# Mutating a minibinder against a DUF1330 protein

The target is a DUF1330 domain-containing protein from Cytophagales: MKLIQIFLPLYNSKGVIFKEALFEKIKAKITEDFGGLTAYQRSPAIGLWKEDDKKTVKDDIIIYEVMAEKFEKIYWKKYKTELENVFSQDVIIIRVMNIQLV

The starting design is a 94-residue minibinder: SPLERLLKDLGDMLEFYADAAGKSLEDVKAALEDLEEKLKKAEDAVDVAFVLMDFFFYIVDAFKLNEEDADELNAILNKYFKAYAAEEEAEEAQ

A model of the two together, with the target as the first chain:
């Protein structure tokens, strides 16, 4: 079984937050295609309040996780391309790991 | 228009491969009409991106495209997306 992680920026290159509707449509699409997802927002919240809230907010990453029986490289390459287009990013990271469910 | 160019380029490509894929010209026409309808209903760039992505997956599977043909298809679709995005930016600037 595969765990697929899609790393999405919360902020654009100018430090402006992407619209919530964008993330809602992406979540809806992944749910439709794979039957569900787990979404995390990773923020180093504890250390941030001391020195630079601006940097911390700009560094936030959203991770969408999908569990699938197999990884279809051609399909995930296309997902990567479309997400790069939508976020106007040179690179959107998609990580694939082998996992076992207990 | 970008949409007319997209449909022409896709038609040329898919009709070329249709016989080898066991698809009729009616199958190609139906796929393109469905794409056109969905693209006309799209409200923003993310809608367009996902419509194009669904079409890509359908064609790759239905026409059994190899990697090179899938890259050609991707290039045609991405050209449309960029044209759509450029027009959207121009309209917002007015």
């Amino acid at each position: 079984m595969k765990l697929i992680q899609i790393f999405l920026p919360l902020y654009n290159s100018k430090g402006v937050i992407f619209k919530e509707a964008l993330f809602e449509k992406i979540k809806a699409k992944i749910t439709e295609d794979f039957g569900g997802l787990t979404a995390y927002q990773r923020s180093p919240a504890i250390g941030l309040w001391k020195e630079d809230d601006k940097k911390t907010v700009k560094d936030d990453i959203i991770i969408y996780e999908v569990m699938a029986e197999k990884f279809e490289k051609i399909y995930w390459k296309k997902y990567k391309t479309e997400l790069e287009n939508v976020f106007s990013q040179d690179v959107i990271i998609i990580r694939v790991m082998n996992i076992q469910l207990v | 228009s970008p949409l007319e160019r997209l449909l022409k380029d896709l038609g040329d490509m898919l009709e070329f491969y249709a016989d080898a894929a066991g698809k009729s010209l009616e199958d190609v026409k139906a796929a393109l009409e469905d794409l056109e309808e969905k693209l006309k209903k799209a409200e923003d760039a993310v809608d367009v991106a996902f419509v194009l992505m669904d079409f890509f997956f359908y064609i790759v599977d239905a026409f059994k495209l190899n990697e090179e043909d899938a890259d050609e298809l991707n290039a045609i679709l991405n050209k449309y997306f960029k044209a759509y995005a450029a027009e959207e930016e121009a309209e917002e600037a007015q």

The site is mostly helical. Target residues L22, I26, I74, Y75, Y79 and V86 offer nonpolar surface among the lysines K25, K29, K77 and K78 and the acidic D33 and E82. The binder's third helix lays V46, A49, F50, M53, F56, F57 and V60 across this surface. Around them, binder D44 and D47 form salt bridges with target K25, D54 with target K29, and D71 with target K77. On the binder's fourth helix, N74 and N78 hydrogen-bond to target K78 and N85, respectively.

All structures and binding effects described here come from prediction, not measurement. Each mutant is built on and compared with the baseline, the best design so far.

## 1. D47G+F50L+M53F

D47G+F50L+M53F versus the baseline: a large predicted binding advantage to the baseline. Glycine removes binder D47's salt bridge to target K25 and generally makes a helix less stable. Binder L50 lacks the phenylalanine's contact with target I26, while F53 trades target E82 for K78. Any of these could contribute, and the starting design stays.

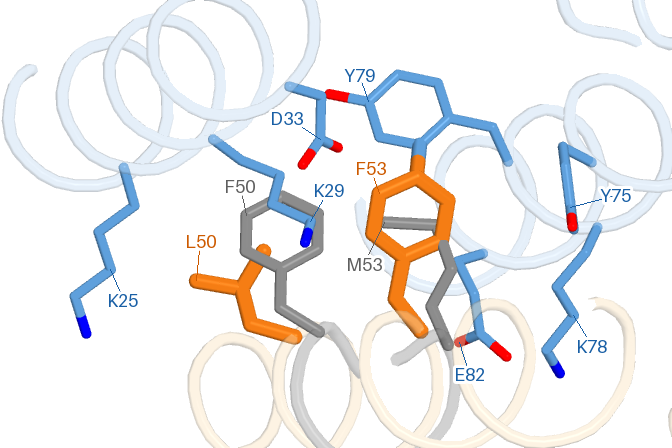
Binder M53F and F50L, with old side chains in gray, new ones in orange, and target residues including K25, K29 and Y79 in blue. Only one of the repeated predictions is pictured each time, with dashes for its possible hydrogen bonds; some don't hold up in repeat predictions, and the text doesn't count them.

## 2. A49T+F56Y+F57Y

According to the prediction, A49T+F56Y+F57Y makes the binder much worse at holding the target. In the baseline, binder A49 rests against target E82, and the two phenylalanines cover target I74, Y75, K78 and Y79. The mutant cannot be placed reliably, so its contacts are unknown. Each mutation adds a hydroxyl, which may be costly to bury without a partner.

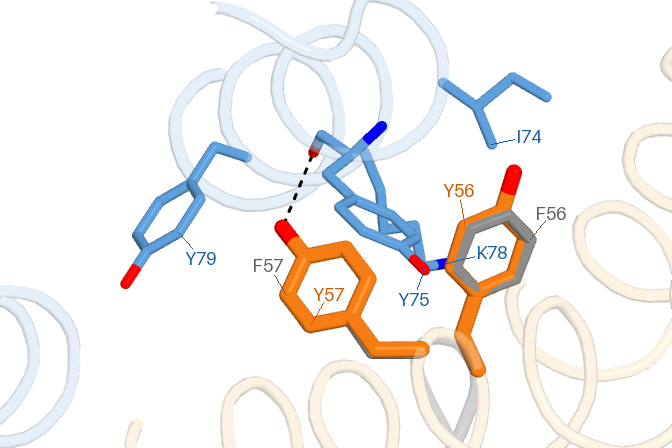
Binder F57Y and F56Y with target I74, Y75, K78 and Y79.

## 3. V46Y+F50Y+N74E

Status of V46Y+F50Y+N74E: predicted affinity greatly diminished versus the baseline. Binder V46 normally fits among target L22, K25 and V86, F50 meets target I26 and K29, and N74 bonds to target K78. No dependable bound arrangement emerges for the mutant. A tyrosine crowding the valine's space is one possible cause.

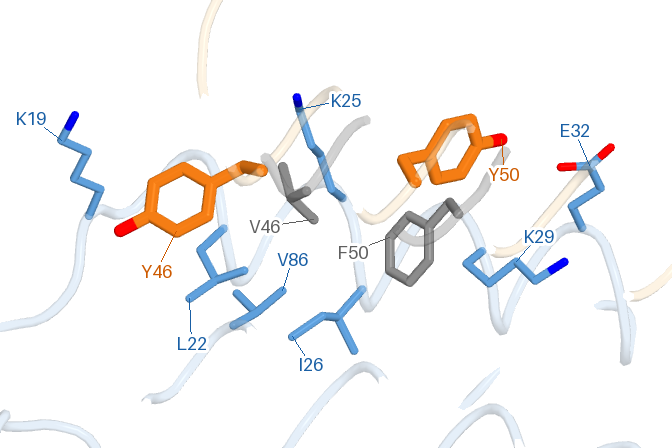
Binder V46Y and F50Y with target L22, K25, I26, K29 and V86.

## 4. A49Q+F50D+M53Q

Were the binder to take on A49Q+F50D+M53Q, the expected result would be a severe loss of binding. Side chains that lie against target I26, K29, Y79 and E82 all become polar or charged. The mutant's placement is uncertain, but it probably gives up too much of the nonpolar surface whose burial drives association.

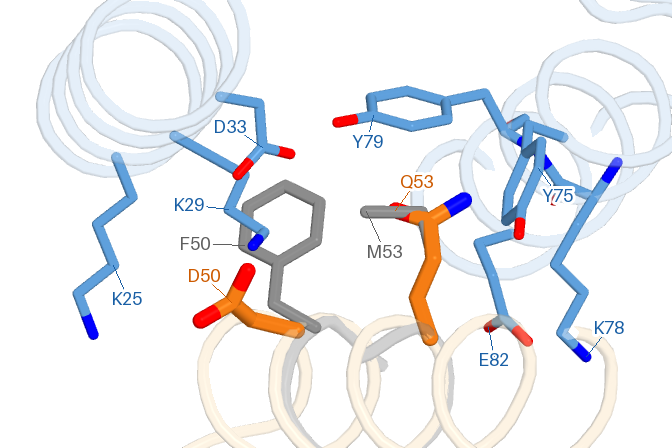
Binder M53Q and F50D, overlaid on the baseline's pose, with target K25, K29, Y79 and E82.

## 5. M53R+F57V+N78L

If you make M53R+F57V+N78L in this binder, predicted binding goes down sharply. Arginine brings positive charge to where methionine met target K29, valine shrinks the group lying against target Y75 and Y79, and leucine cannot keep the hydrogen bond to target N85. These explanations rest on the old contacts, since the new complex is too uncertain to read.

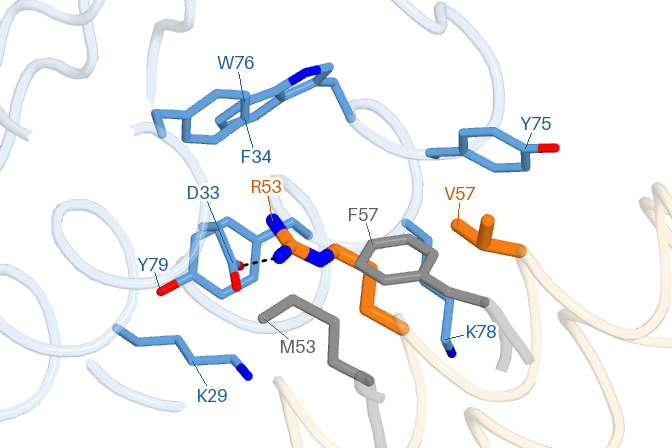
Binder M53R and F57V with target K29, Y75, K78 and Y79.

## 6. A45L+A85Y+E92A

A45L+A85Y+E92A versus the baseline: the predicted binding advantage goes to the mutant. None of the original residues holds a steady contact. Now binder L45 grazes target V86 and Y85 hydrogen-bonds to target S88, while A92 stays out of the interface. Extending the edge of the interface may help, though no single mutation can be credited. All three enter the baseline.

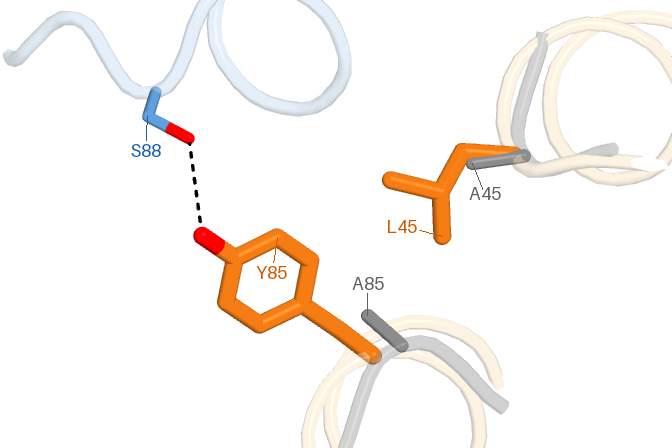
Binder A85Y and A45L with target S88.

## 7. A83K+A92E

According to the prediction, A83K+A92E leaves the binder about as good at holding the target as before. Neither fourth-helix position engages the target steadily, before or after. Restoring E92 at no apparent cost suggests that its removal mattered little to the previous gain. The baseline is unchanged.

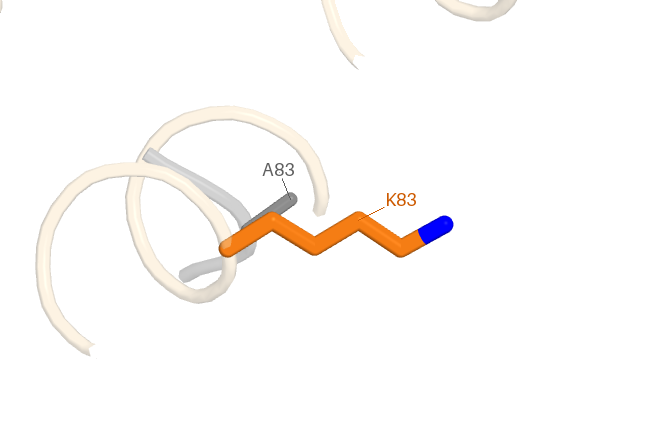
Binder A83K, with no target residue near enough to draw.

## 8. V46S+F50E+D61W

Status of V46S+F50E+D61W: computed affinity far below the baseline's. Serine and glutamate replace nonpolar groups that cover target L22, K25, I26 and K29, and tryptophan adds bulk where binder D61 had no stable partner. Lost hydrophobic packing is a reasonable guess, but there is no trustworthy model of this complex to check it against.

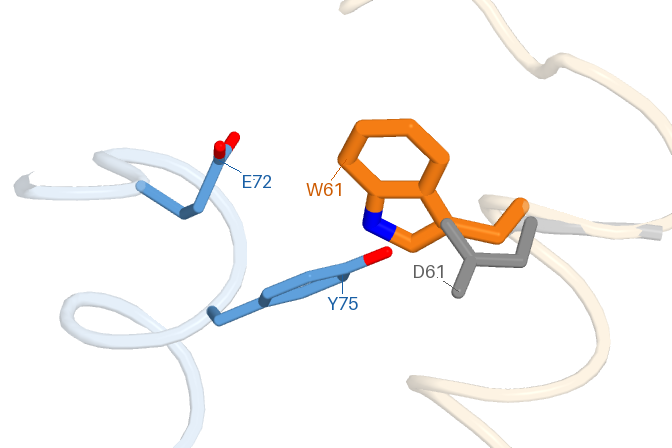
Binder D61W, overlaid on the baseline's pose, with target E72 and Y75.

## 9. A49Q+L77V

Were the binder to take on A49Q+L77V, the result would be a large predicted loss of binding. Binder Q49 gains hydrogen bonds to target E82, including its backbone, while V77 loses a faint contact with target K78. Meanwhile, binder N78 and F81 let go of target N85, and Y85 lets go of target S88. Perhaps the longer glutamine, or valine's poorer fit to a helix, shifts the fourth helix. Always weigh a new bond against what disappears elsewhere.

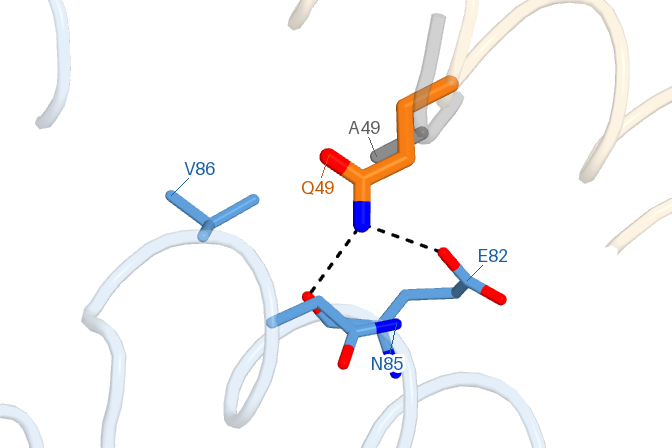
Binder A49Q with target E82, N85 and V86.

## 10. L45E+L65T+N74E

If you make L45E+L65T+N74E, binding is predicted to go down. Binder E74 looks well matched, replacing a hydrogen bond to target K78 with a salt bridge and also bonding to target T81. Binder residue 45 still only brushes target V86, and loop residue 65 has no steady contact either way. The contacts do not explain this loss.

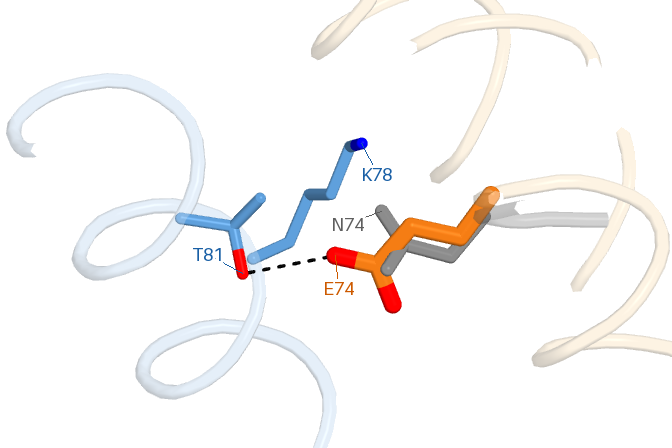
Binder N74E with target K78 and T81.

## 11. A70G+Y85A+E87A

A70G+Y85A+E87A versus the baseline: a tie in predicted binding. Binder residue 70 still grazes target I74, and residue 87 remains outside the interface. Removing binder Y85 deletes the hydrogen bond to target S88, so that bond appears dispensable. This hints at A45L as the useful part of mutant 6, without isolating it. The baseline stays, including Y85.

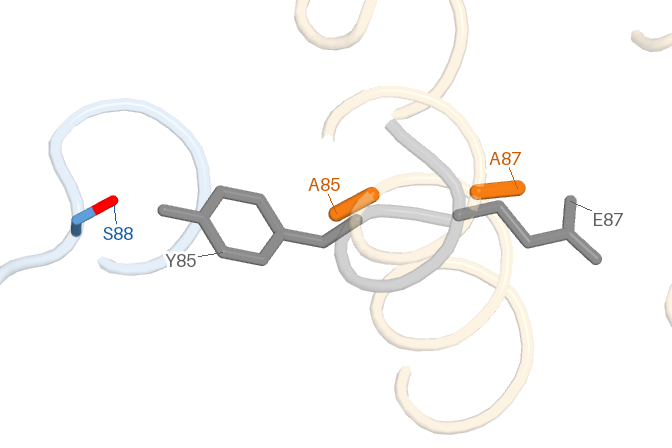
Binder Y85A and E87A with target S88.

## 12. D61E+E67M+Y85R

According to the prediction, D61E+E67M+Y85R makes the binder worse at holding the target. Binder E67 forms a salt bridge with target K77 in the current baseline, and methionine exchanges it for packing against target I74. Binder E61 just reaches target Y75, while R85 bonds to the backbone of target N85 instead of to S88. The lost charge pair is a plausible cause, although the arginine could also contribute.

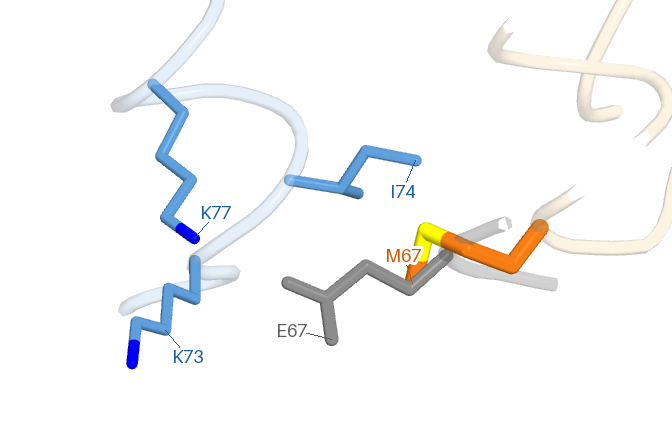
Binder E67M with target K73, I74 and K77.

## 13. F16K+L52N

Status of F16K+L52N: predicted affinity improved over the baseline. Binder L52 only skims target K78 and E82, whereas N52 hydrogen-bonds to both and sits against E82. An amide can both donate and accept hydrogen bonds, which may suit this oppositely charged pair. Binder residue 16, on the first helix, has no steady target contact but could act indirectly.

Elsewhere, binder A70 settles against target I74 and Y85 bonds to target E82, while binder A49, M53 and N78 lose some contact. Both mutations are carried forward.

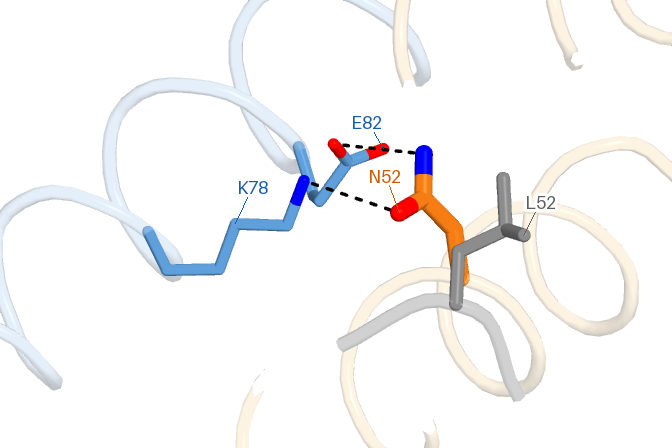
Binder L52N with target K78 and E82.

## 14. M53I+F57I

Were the binder to take on M53I+F57I, the expected result would be essentially no change in binding. Binder I53 keeps methionine's contacts with target Y79 and E82. I57 retains target Y75 but loses K78 and Y79. An aromatic ring at binder position 57 therefore seems optional here, although one mutation could be offsetting the other. The baseline stands.

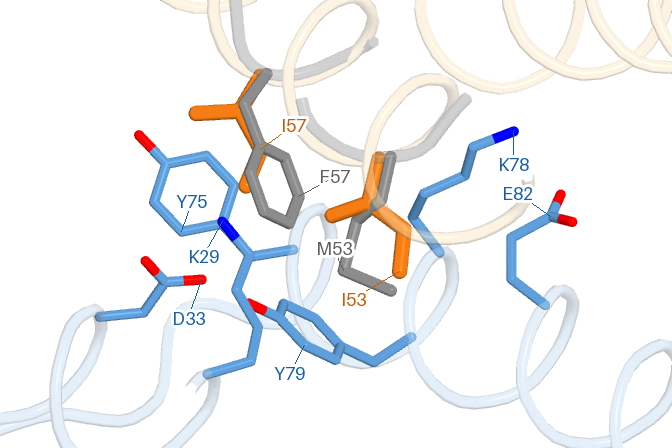
Binder M53I and F57I with target Y75, K78, Y79 and E82.

## 15. M53I+D69Q+L77Q

If you make M53I+D69Q+L77Q, predicted binding goes up. Binder I53 again meets target Y79 and E82, Q69 has no steady partner, and Q77 turns a marginal contact with target K78 into a hydrogen bond. Among other shifts, binder N74 gains a bond to target T81 and A49 returns to target E82, while N52 loses its hydrogen bonds. A better polar fit around target K78 and T81 may explain the gain, but the credit belongs to the set. This mutant becomes the baseline.

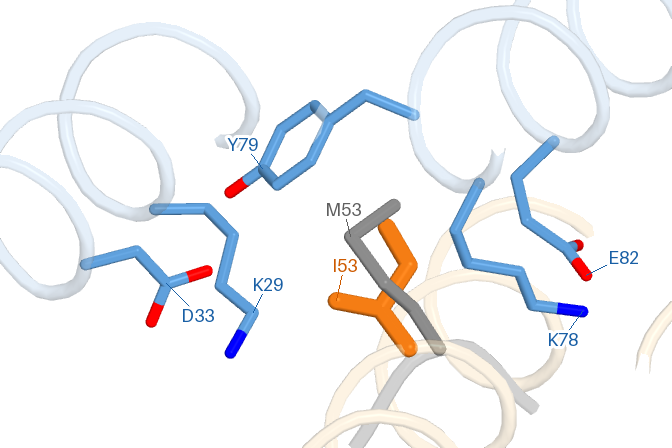
Binder M53I with target K29, K78, Y79 and E82.

## 16. F50D+D54K+N78T

F50D+D54K+N78T versus the baseline: the baseline has the advantage in computed binding. Binder D50 gains a salt bridge to target K29, but abandons target I26 and sits near the like-charged D33. Binder K54 replaces an attraction to target K29 with a likely repulsion, and T78 loses the hydrogen bond to target N85. The new salt bridge apparently cannot repay these costs.

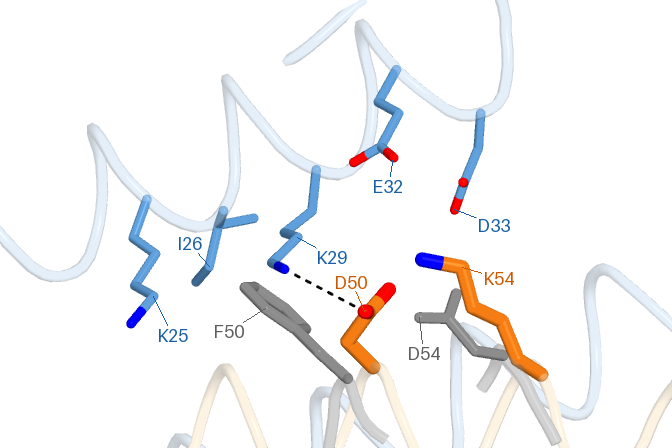
Binder F50D and D54K with target K25, I26, K29 and D33.

## 17. F50L+F57Y+D71E

According to the prediction, F50L+F57Y+D71E weakens the binder's hold on the target. As in mutant 1, binder L50 misses target I26. Y57 bonds to the backbone of target Y75 but gives up the contacts that F57 now makes with target D33 and F34. Binder E71 preserves its salt bridge to target K77, though E67 loses its own. Reduced packing may be part of the cost.

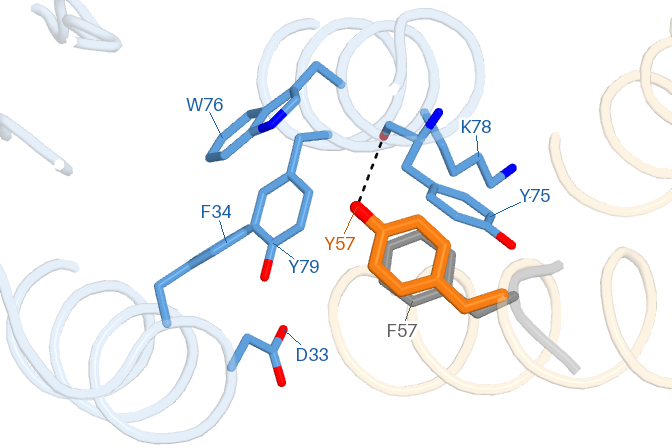
Binder F57Y with target D33, F34, Y75 and Y79.

## 18. V46A+D54E+E67Q

Status of V46A+D54E+E67Q: modelled affinity diminished versus the baseline. Binder A46 scarcely reaches target L22 and K25, and neutral Q67 cannot form the salt bridge to target K77. Binder E54 still pairs with target K29, but lies near the acidic target E32 instead of D33. Lost packing and the lost charge pair are both plausible causes.

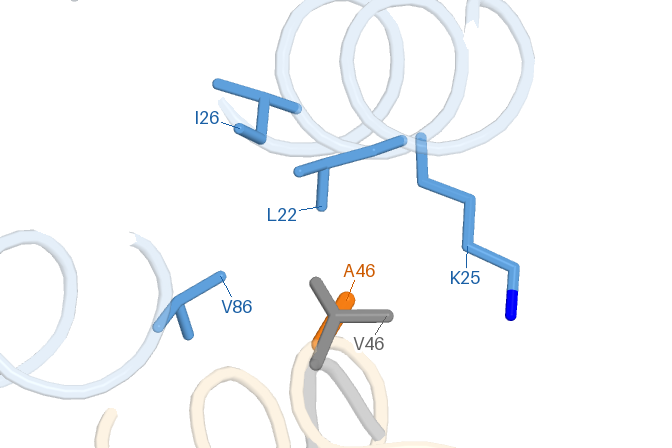
Binder V46A with target L22, K25, I26 and V86.

## The final design

The best design is mutant 15, which carries F16K+A45L+L52N+M53I+D69Q+L77Q+A85Y+E92A and is predicted to bind far better than the start.

Its sequence is: SPLERLLKDLGDMLEKYADAAGKSLEDVKAALEDLEEKLKKAEDLVDVAFVNIDFFFYIVDAFKLNEEQADELNAIQNKYFKAYYAEEEAEAAQ

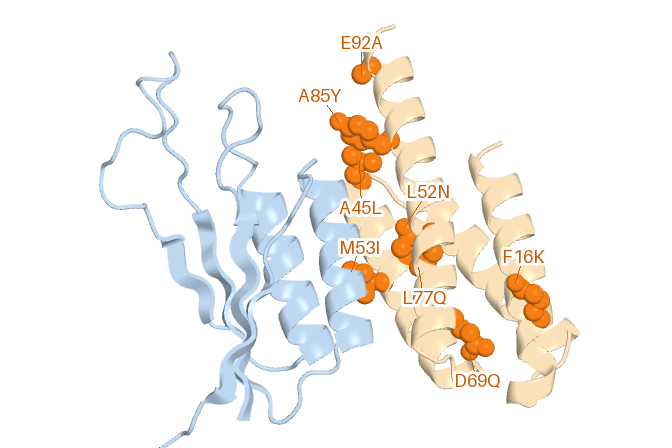
The final complex, with the target in pale blue, the binder in pale orange, and side chains that differ from the start as orange spheres.

## What this target wants from a binder

The predictions favor a nonpolar strip on the binder's third helix: valine at 46 against target L22 and K25, a small alanine at 49 against target E82, and phenylalanine at 50 reaching target I26. Isoleucine or methionine suits binder position 53, beside target Y79. Binder F56, F57 and V60 cover the patch around target I74 and Y75, with isoleucine tolerated at 57 alongside I53.

Around that strip, they favor acidic residues facing the target's lysines: binder D44 and D47 for K25, D54 for K29, and E67 and D71 for K77. Neutral amides at binder positions 52, 74, 77 and 78 suit the polar stretch of target K78, T81, E82 and N85. Leucine at binder position 45 may also help.

The predictions argue against making the strip polar or charged, swapping its phenylalanines for tyrosines, enlarging binder A49, or removing the charge of binder E67. Every mutant that replaces binder V46 or F50 is predicted to bind less well. Because the mutations always come in groups, these preferences are inferences from recurring patterns.